The target is a class I SAM-dependent methyltransferase from Roseobacteraceae.

Target sequence: MSFNSLAIEEILMIPKPAQQARSDGRRDFWNQFYESSAESWELSLPSQFAAFVANEIDRKAHVVDIGCGNARDSFFFSRHGFLVTGLDASEVAVASAREHTKTQGGDGLEFAITNLKDGMVQQVLSNRRAKAVCIYARFFLHAITDDEEDSLIDALHEGCQPGDIVAFEYRTLADRDTTKVAPPHFRRYLCAAELDEKMKQFQFTKRYGVEGVGFAKYKAEDAIVARAIYEKGL

Starting minibinder sequence: MSRYRRRLRRRLRALLALATPEQRPKVAAMVEQADRDPDGFEAAVRSKPRGSDPKRDSDRAVLLDLLNRDYGVSDDFVRQYR

Computed backbone of the complex, before any changes:
């Protein structure tokens, strides 16, 4: 059985924030993508990863959805009682997310625009809305540059407190040569073991990890992804 | 130290952590050389041509190619992580 249409591309491709300082068109690509995207019924469905993470974190956590896109996972977390801050560089995505909040999300949901270098992640963490924080980024890391990843992880290292959780799902090196449904755009592919070592260097201990297929299946595409949950140490 | 240099050194040390016991001394030798001469290390990496494929991490590929050519890291290790 095939899943319908446009929600499907969003399941497989969580957009990453456009970069204000870049001239390569990535921001324009994601703005255009979100102008053409998603029926509101599709926003009622979580990704598999969001459902998994919701069962792995403190019930009272503040979820920070990095690269939230059309906010489908943010809405899911909000409907299940989490305080949620969604961050994305696409002003179109953020505007759309805010518009749909009336029908899709709860009272504890907010959105902001960030390019990862503007201090917004640091500000959100400094003004955390709960004792426990979960940083959630699905299909985000492979859509940003190495420099943007460094900016994000620096912010997490500085702003997370012991016990805070970081949950990542992303395409790995093994997925490089598979056929993609979405139009051509910027991607890089990560080595899960390399990311694990980087996170360890920033005092995040891996609690859970898996790499494979069947986690982000959509139509004929079954992306090879890694899932990882890290915890900030002392 | 520039953010780029810190990223290169971090990436190289991550490859050290991933290395098998056979490959580890070879990767460690490059880590030690990079620590002894960080300007030369960065220049060597920057001087290597990059492919036109934006979907690949060209710095990781360069580091692995240098490890293979100059330090004898195995072809299998390069293929696994390139």
């Amino acid at each position: 059985m095939s899943f319908n249409s446009l929600a499907i591309e969003e399941i497989l491709m969580i957009p990453k924030p456009a970069q204000q300082a870049r001239s390569d068109g990535r921001r324009d690509f994601w703005n255009q993508f979100y102008e053409s995207s998603a029926e509101s019924w599709e926003l009622s469905l979580p990704s598999q990863f969001a459902a998994f993470v919701a069962n792995e974190i403190d019930r009272k956590a503040h979820v920070v959805d990095i690269g939230c896109g059309n906010a489908r996972d943010s809405f899911f977390f909000s409907r299940h009682g989490f305080l949620v801050t969604g961050l994305d560089a696409s002003e179109v995505a953020v505007a759309s997310a805010r518009e749909h909040t009336k029908t899709q999300g709860g009272d504890g949901l907010e959105f902001a625009i960030t390019n990862l270098k503007d201090g917004m992640v640091q500000q959100v963490l400094s003004n955390r809305r709960a004792k426990a924080v979960c940083i959630y980024a699905r299909f985000f890391l492979h859509a940003i540059t190495d420099d943007e990843e460094d900016s994000l992880i620096d912010a997490l290292h500085e702003g997370c407190q012991p016990g805070d959780i970081v949950a990542f799902e992303y395409r790995t090196l093994a997925d490089r040569d598979t056929t993609k449904v979405a139009p051509p755009h910027f991607r890089r592919y990560l080595c899960a073991a390399e990311l694990d070592e980087k996170m360890k260097q920033f005092q995040f201990t891996k609690r859970y990890g898996v790499e494979g297929v069947g986690f982000a299946k959509y139509k004929a595409e079954d992306a090879i992804v890694a899932r990882a949950i890290y915890e900030k140490g002392l | 130290m520039s953010r780029y240099r810190r990223r290169l050194r971090r990436r190289l040390r991550a490859l050290l952590a991933l290395a098998t016991p056979e490959q580890r001394p070879k990767v460690a030798a490059m880590v030690e050389q990079a620590d002894r001469d960080p300007d030369g290390f960065e220049a060597a990496v920057r001087s290597k041509p990059r492919g036109s494929d934006p979907k690949r991490d060209s710095d990781r590929a360069v580091l692995l190619d240098l490890l293979n050519r100059d330090y004898g890291v195995s072809d299998d290790f390069v293929r696994q992580y390139r």

Every structure described here, and every gain, loss or tie, is a computed estimate rather than a measurement.

## Step 1: R7Y

R7Y scores below the parent, the best design so far, which here is the starting sequence. In the binder's first helix, R7 lies against target D146 and forms salt bridges with D147 and D150. The variant cannot be placed reliably on the target, so its contacts are unknown, but a neutral ring is probably a poor replacement for a positive charge among these aspartates.

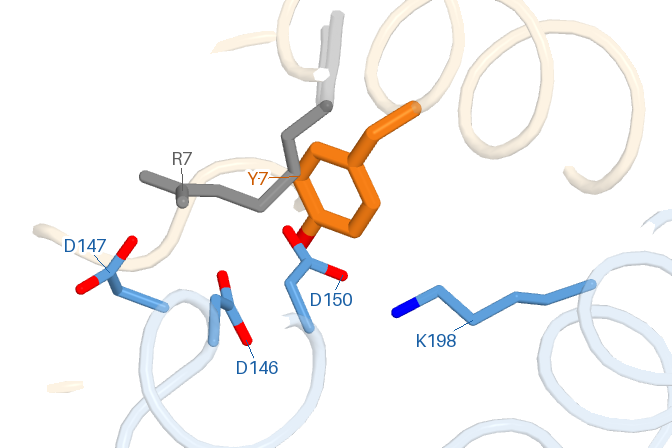
R7Y beside target D146, D147, D150 and K198, with the old side chain in gray, the new one in orange and target residues in blue. Dashes in these pictures mark polar contacts in a single prediction; the text follows the consensus of the predictions, so the two can differ.

## Step 2: A14E/K55Q

Together, A14E/K55Q score below the parent and are dropped. Binder A14, in helix 1, rests on target E194, while the binder's loop residue K55 lies along target R187 and Y189. No dependable arrangement emerges for the variant. A glutamate facing E194 could be repelled, although either substitution might be responsible.

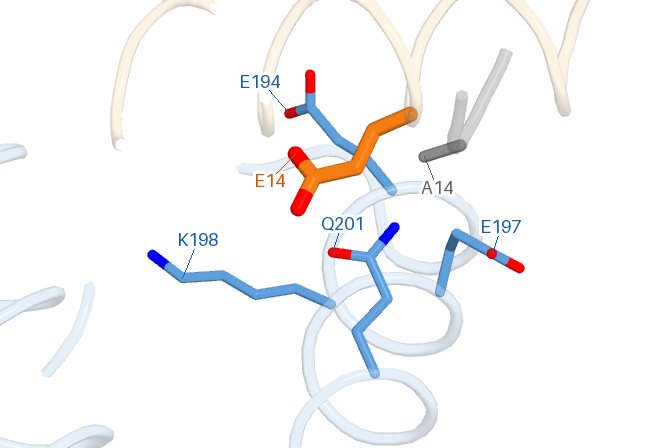
A14E with target E194, E197, K198 and Q201.

## Step 3: Y81F

Y81F scores about level with the parent. In binder helix 5, either ring sits against target C191, and elsewhere binder L18 picks up a contact with target E197. Phenylalanine is tyrosine without its hydroxyl, so that group appears to contribute little here. The parent keeps Y81.

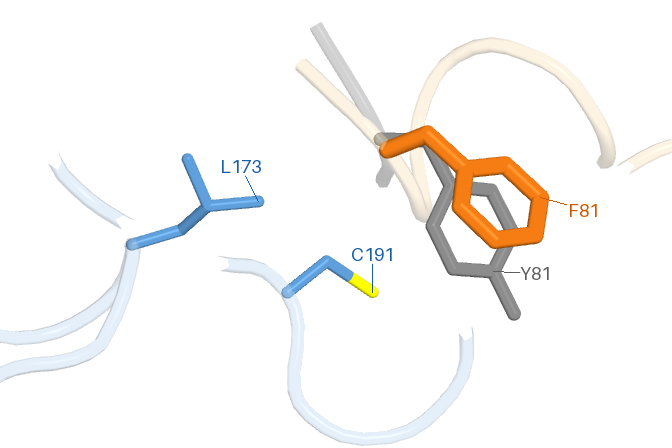
Y81F near target L173 and C191.

## Step 4: R10L

With R10L, the score is essentially unchanged, and the substitution is not kept. R10, in binder helix 1, touches target K198 and F202, bringing its positive charge close to the lysine's. Leucine removes that pairing and contacts target K198 and Q201, while binder R6 gains a salt bridge to target D154. These changes look favorable, and the contacts do not explain why they bring no gain.

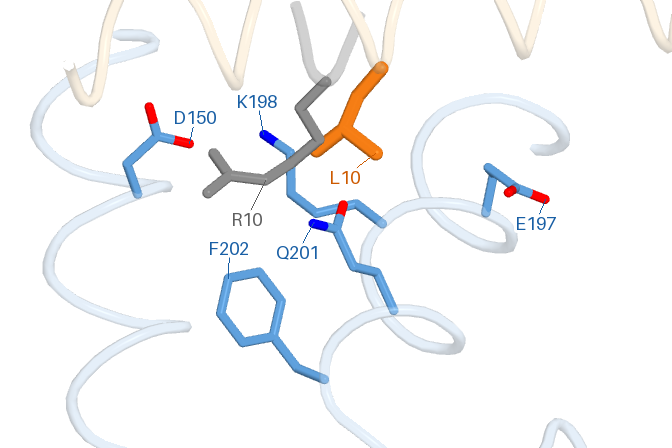
R10L among target D150, E197, K198, Q201 and F202.

## Step 5: K55N

K55N scores above the parent and is carried forward. Where lysine rested against target R187 and Y189, asparagine hydrogen-bonds to the backbone of R187 and touches R188. A short, neutral amide plausibly suits this target loop, which offers backbone partners amid positively charged side chains.

The binder also shifts. Its R7 trades a salt bridge with target D150 for one with D154, its R11 bonds to the backbone of target D146, and its R3 loses a hydrogen bond to target S151. The benefit may therefore be more than local.

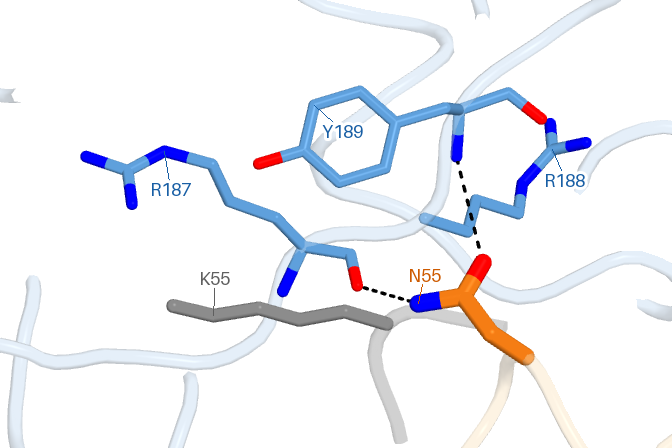
K55N with target R187, R188 and Y189, the old binder superimposed on the new pose.

## Step 6: R10K

R10K scores far below the new parent. Binder R10 now forms salt bridges with target D150 and D154 and touches K198, Q201 and F202, whereas the lysine variant has no trustworthy placement. Lysine keeps the charge but may not span these partners as arginine's broad guanidinium group does. That is at most a partial explanation, since leucine is tolerated here in the starting design.

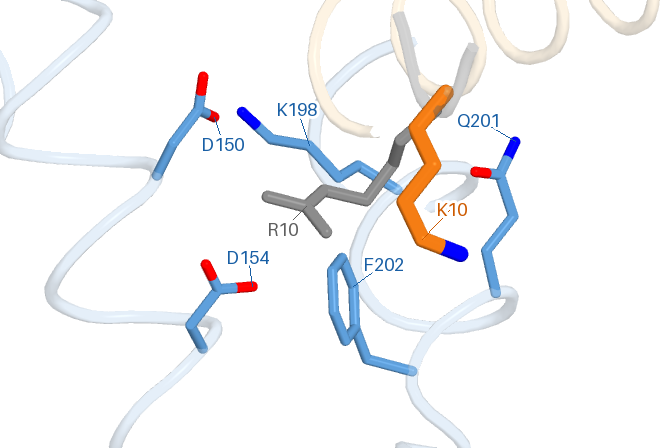
R10K with target D150, D154, K198, Q201 and F202.

## Step 7: A14Q

A14Q also leaves the score far below the parent's. Binder A14 only grazes target E194, E197, K198 and Q201, and with glutamine the binder's position becomes uncertain. A likely reading is that the two helices approach too closely for a longer side chain. Light contact does not necessarily mean spare room.

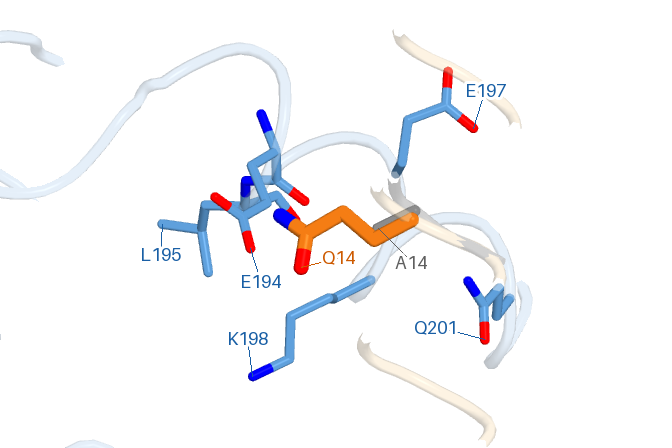
A14Q overlaid on the parent's pose, with target E194, L195, E197, K198 and Q201.

## Step 8: L18R

The L18R variant scores below the parent. In binder helix 1, leucine rests on target A193 and E194. Arginine contacts C191 and E194 instead and forms a salt bridge with the latter, while binder R11 loses its hydrogen bond to the backbone of target D146. The new ion pair apparently does not repay what is lost, so L18 stays.

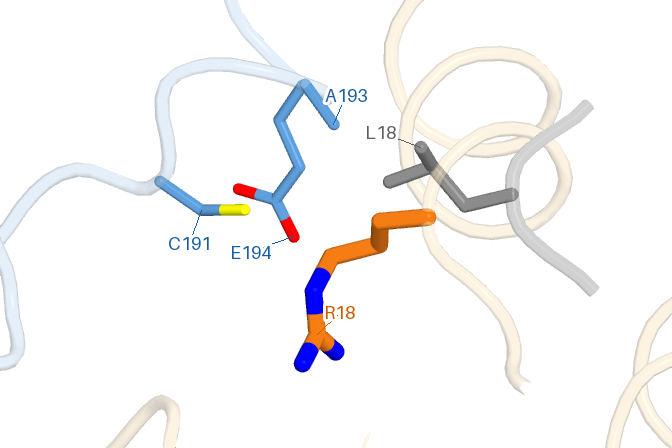
L18R beside target C191, A193 and E194.

## Step 9: R7L

R7L puts the score below the parent's. Binder R7 makes salt bridges with target D147 and D154, hydrogen-bonds to S151 and lies against D150. Leucine retains only the D150 contact. Binder R3 takes up bonds to target D147 and S151, seemingly without making up the difference. Together with R7Y, this suggests that the acidic patch favors a positive, hydrogen-bonding side chain at position 7.

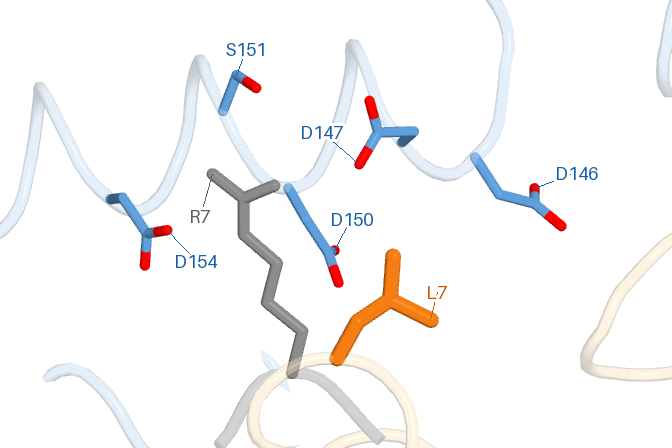
R7L facing target D146, D147, D150, S151 and D154.

## Step 10: R10Y/P54L

R10Y/P54L scores above the parent, and both substitutions are carried forward. Binder Y10 gives up arginine's salt bridges to target D150 and D154, but lies against K198 and Q201 without placing a like charge beside the lysine. In the binder loop, L54 keeps proline's contact with target F186 and also reaches R188.

The binder shifts again, and its R3 gains hydrogen bonds to target S151 and the backbone of D147. Reduced repulsion, broader loop packing and the new position could all help, and neither substitution can be credited alone.

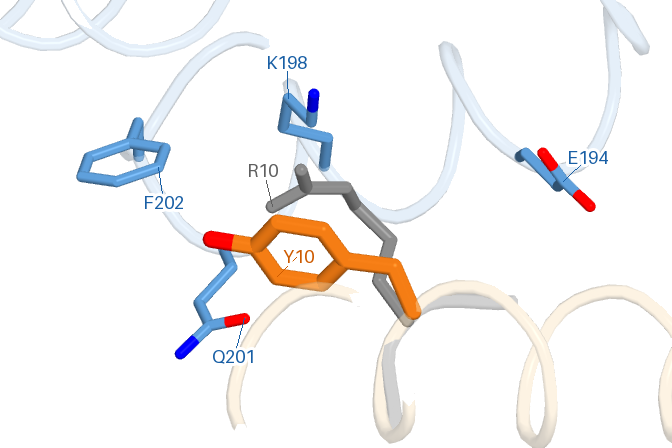
R10Y with target E194, K198, Q201 and F202, the old binder superimposed on the new pose.

## Step 11: R3K

With R3K, the design scores far below the parent. Near the start of binder helix 1, R3 forms salt bridges with target D147 and D154 and hydrogen bonds with S151 and the D147 backbone. Lysine merely brushes D154, and binder L54 and N55 lose contacts too. Charge alone seems insufficient: arginine can donate hydrogen bonds across a wider span than lysine's terminal amine.

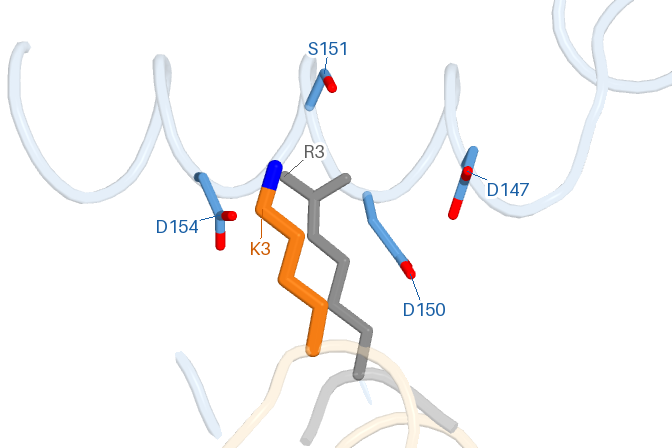
R3K with target D147, D150, S151 and D154.

## Step 12: R11Y/N55Y

The pair R11Y/N55Y scores far below the parent. In binder helix 1, Y11 touches target D146 and E194 and hydrogen-bonds to D146, but cannot replace arginine's salt bridges to those residues. In the binder loop, N55 bonds to the backbone of target R187 and Y189, whereas Y55 hardly reaches R187. The binder also moves. Either loss could be costly, and this step cannot separate them.

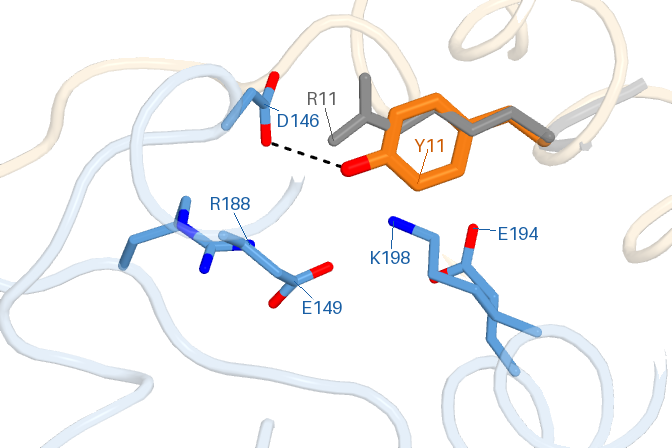
R11Y with target D146, E149, R188, E194 and K198, the old binder superimposed on the new pose.

## Step 13: L54M/R60F

L54M/R60F sends the score far below the parent's. Binder L54 normally lies against target F186 and R188, while R60, in binder helix 4, touches target L173 and forms a salt bridge with E194. The variant yields no reliable complex to inspect. Phenylalanine cannot form that salt bridge, which makes R60F a reasonable suspect, but methionine may contribute as well.

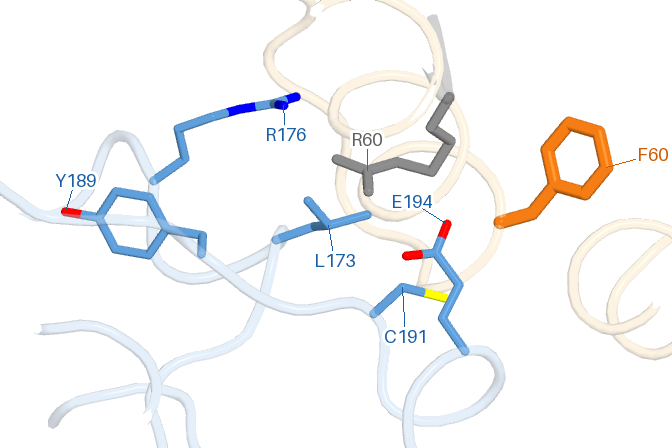
R60F overlaid on the parent's pose, with target L173, R176, Y189, C191 and E194.

## Step 14: R60K

R60K scores far below the parent too. Lysine preserves the salt bridge to target E194, but it contacts D146 in place of L173, and the binder adopts a different pose. Arginine's length and flat end group may help set the binder's orientation, despite the nearby positive charge of target R176. Keeping a salt bridge does not guarantee keeping the interface around it.

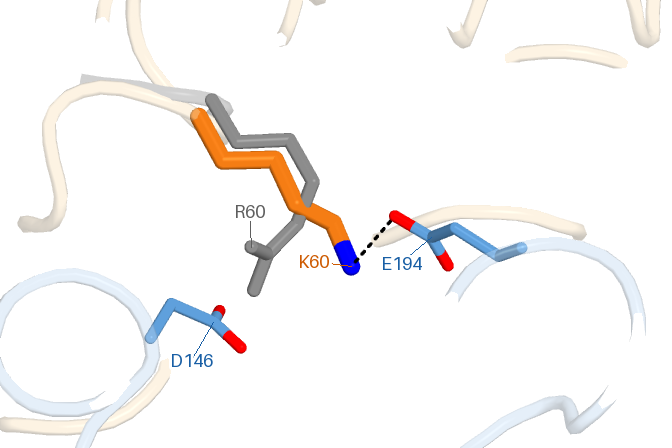
R60K with target D146 and E194, the old binder superimposed on the new pose.

## Step 15: N55I

The N55I variant scores far below the parent. Binder N55 hydrogen-bonds to the backbone of target R187 and Y189, and its own backbone bonds to target R176. With isoleucine, the modelled complex is too uncertain to interpret. This side chain cannot form hydrogen bonds, and its branching close to the backbone may also crowd the meeting of the two loops.

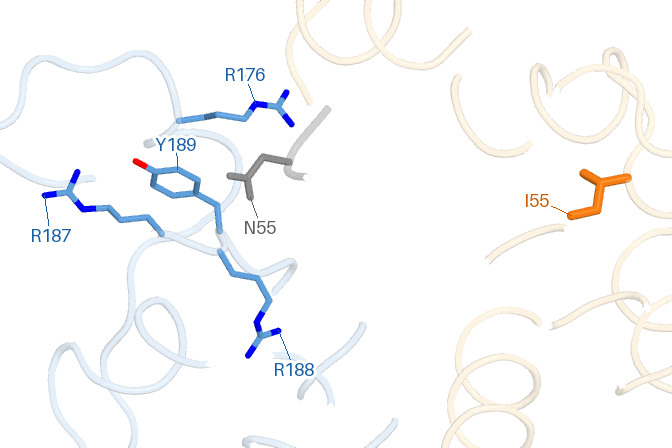
N55I overlaid on the parent's pose, with target R176, R187, R188 and Y189.

## Step 16: R56T

R56T scores below the parent. In the binder loop, R56 sits near the like charge of target R176 but forms a salt bridge with D177. Threonine only skims target F186 and R187, and neighboring binder N55 loses its bonds to the target backbone. The D177 salt bridge may help hold the loop in place, outweighing any repulsion from R176.

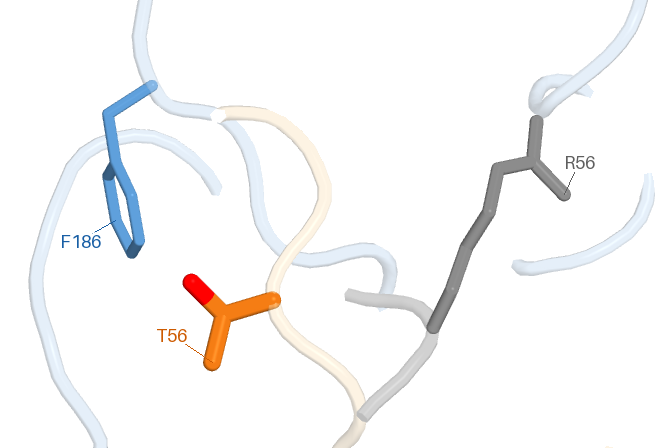
R56T near target F186, the old binder superimposed on the new pose.

## Step 17: N55A

With N55A, the design scores below the parent. Alanine makes no lasting contact in place of asparagine's hydrogen bonds, and binder L54 loses touch with target R188. Since alanine adds no bulk, the result suggests that the amide itself is useful. The larger drop with isoleucine could reflect crowding on top of the missing bonds.

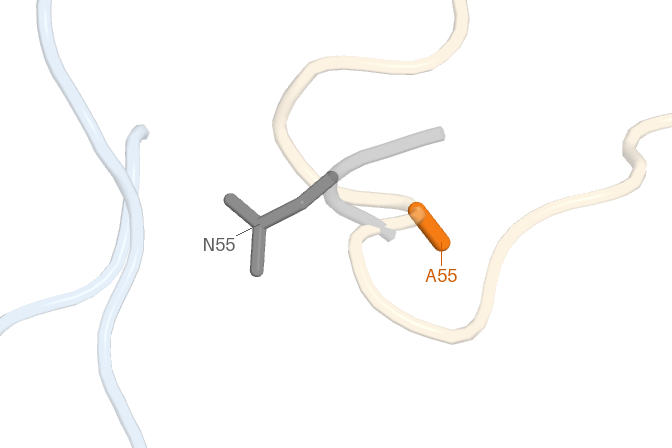
N55A, the old binder superimposed on the new pose, with no target residue near enough to be drawn.

## Step 18: R9E

R9E scores above the parent and is kept. In binder helix 1, R9 has no persistent contact with the target, and glutamate only just reaches target Q201. Next door, binder Y10 leaves Q201 and gains contacts with target E194 and E197. Direct contacts at position 9 do not explain the gain. An acidic residue might steady this arginine-rich helix or help Y10 settle against the target.

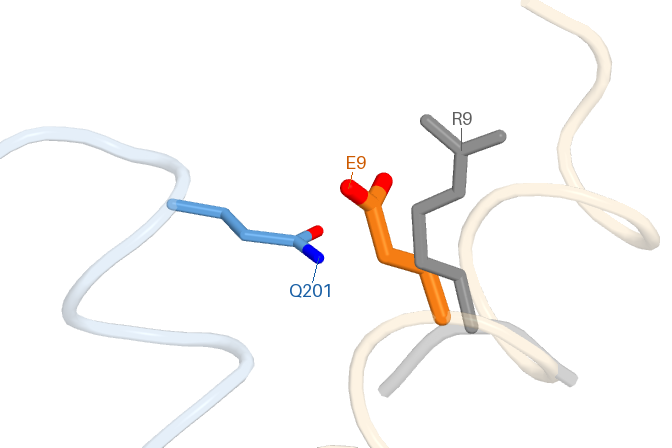
R9E near target Q201.

## The resulting design

The best design of the series carries R9E/R10Y/P54L/K55N. It scores far above the starting sequence, and its interface is predicted with confidence.

Final sequence: MSRYRRRLEYRLRALLALATPEQRPKVAAMVEQADRDPDGFEAAVRSKPRGSDLNRDSDRAVLLDLLNRDYGVSDDFVRQYR

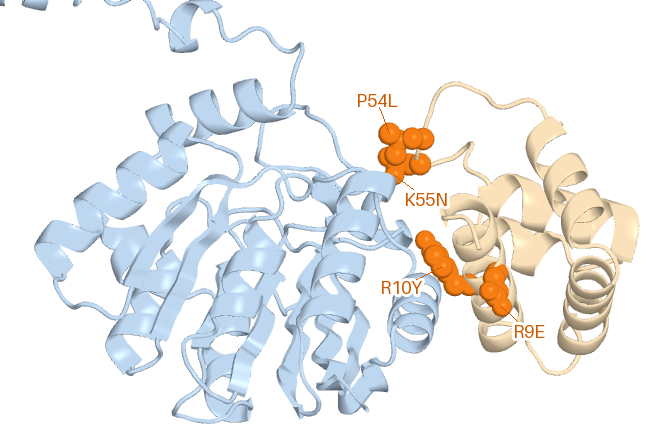
The whole final complex, with the target in pale blue, the binder in pale orange and side chains that differ from the start as orange spheres.

## What this target wants from a binder

The predictions favor a helix that presents arginines to the target's acidic surface. Binder R3 and R7 address the patch from target D146 to D154, and binder R11 links target D146 and E194, although R11 is changed only as part of a pair. From helix 4, binder R60 also reaches target E194. Along the target helix bearing A193 to K198, the favored binder residues are uncharged: Y10, a small A14 and a hydrophobic L18. At the edge of the interface, binder position 9 does better with glutamate than arginine.

In the binder loop, the predictions favor asparagine at 55 for bonding to the backbone of target R187 and Y189, and arginine at 56 for pairing with target D177. Binder L54 covers target F186 and R188, though its benefit is seen only together with Y10. Binder position 81 accepts either tyrosine or phenylalanine.

The changes to avoid, by these predictions, are lysine in place of arginine at binder positions 3, 10 or 60, leucine or tyrosine at 7, a longer side chain at 14, arginine at 18, nonpolar residues at 55 and threonine at 56.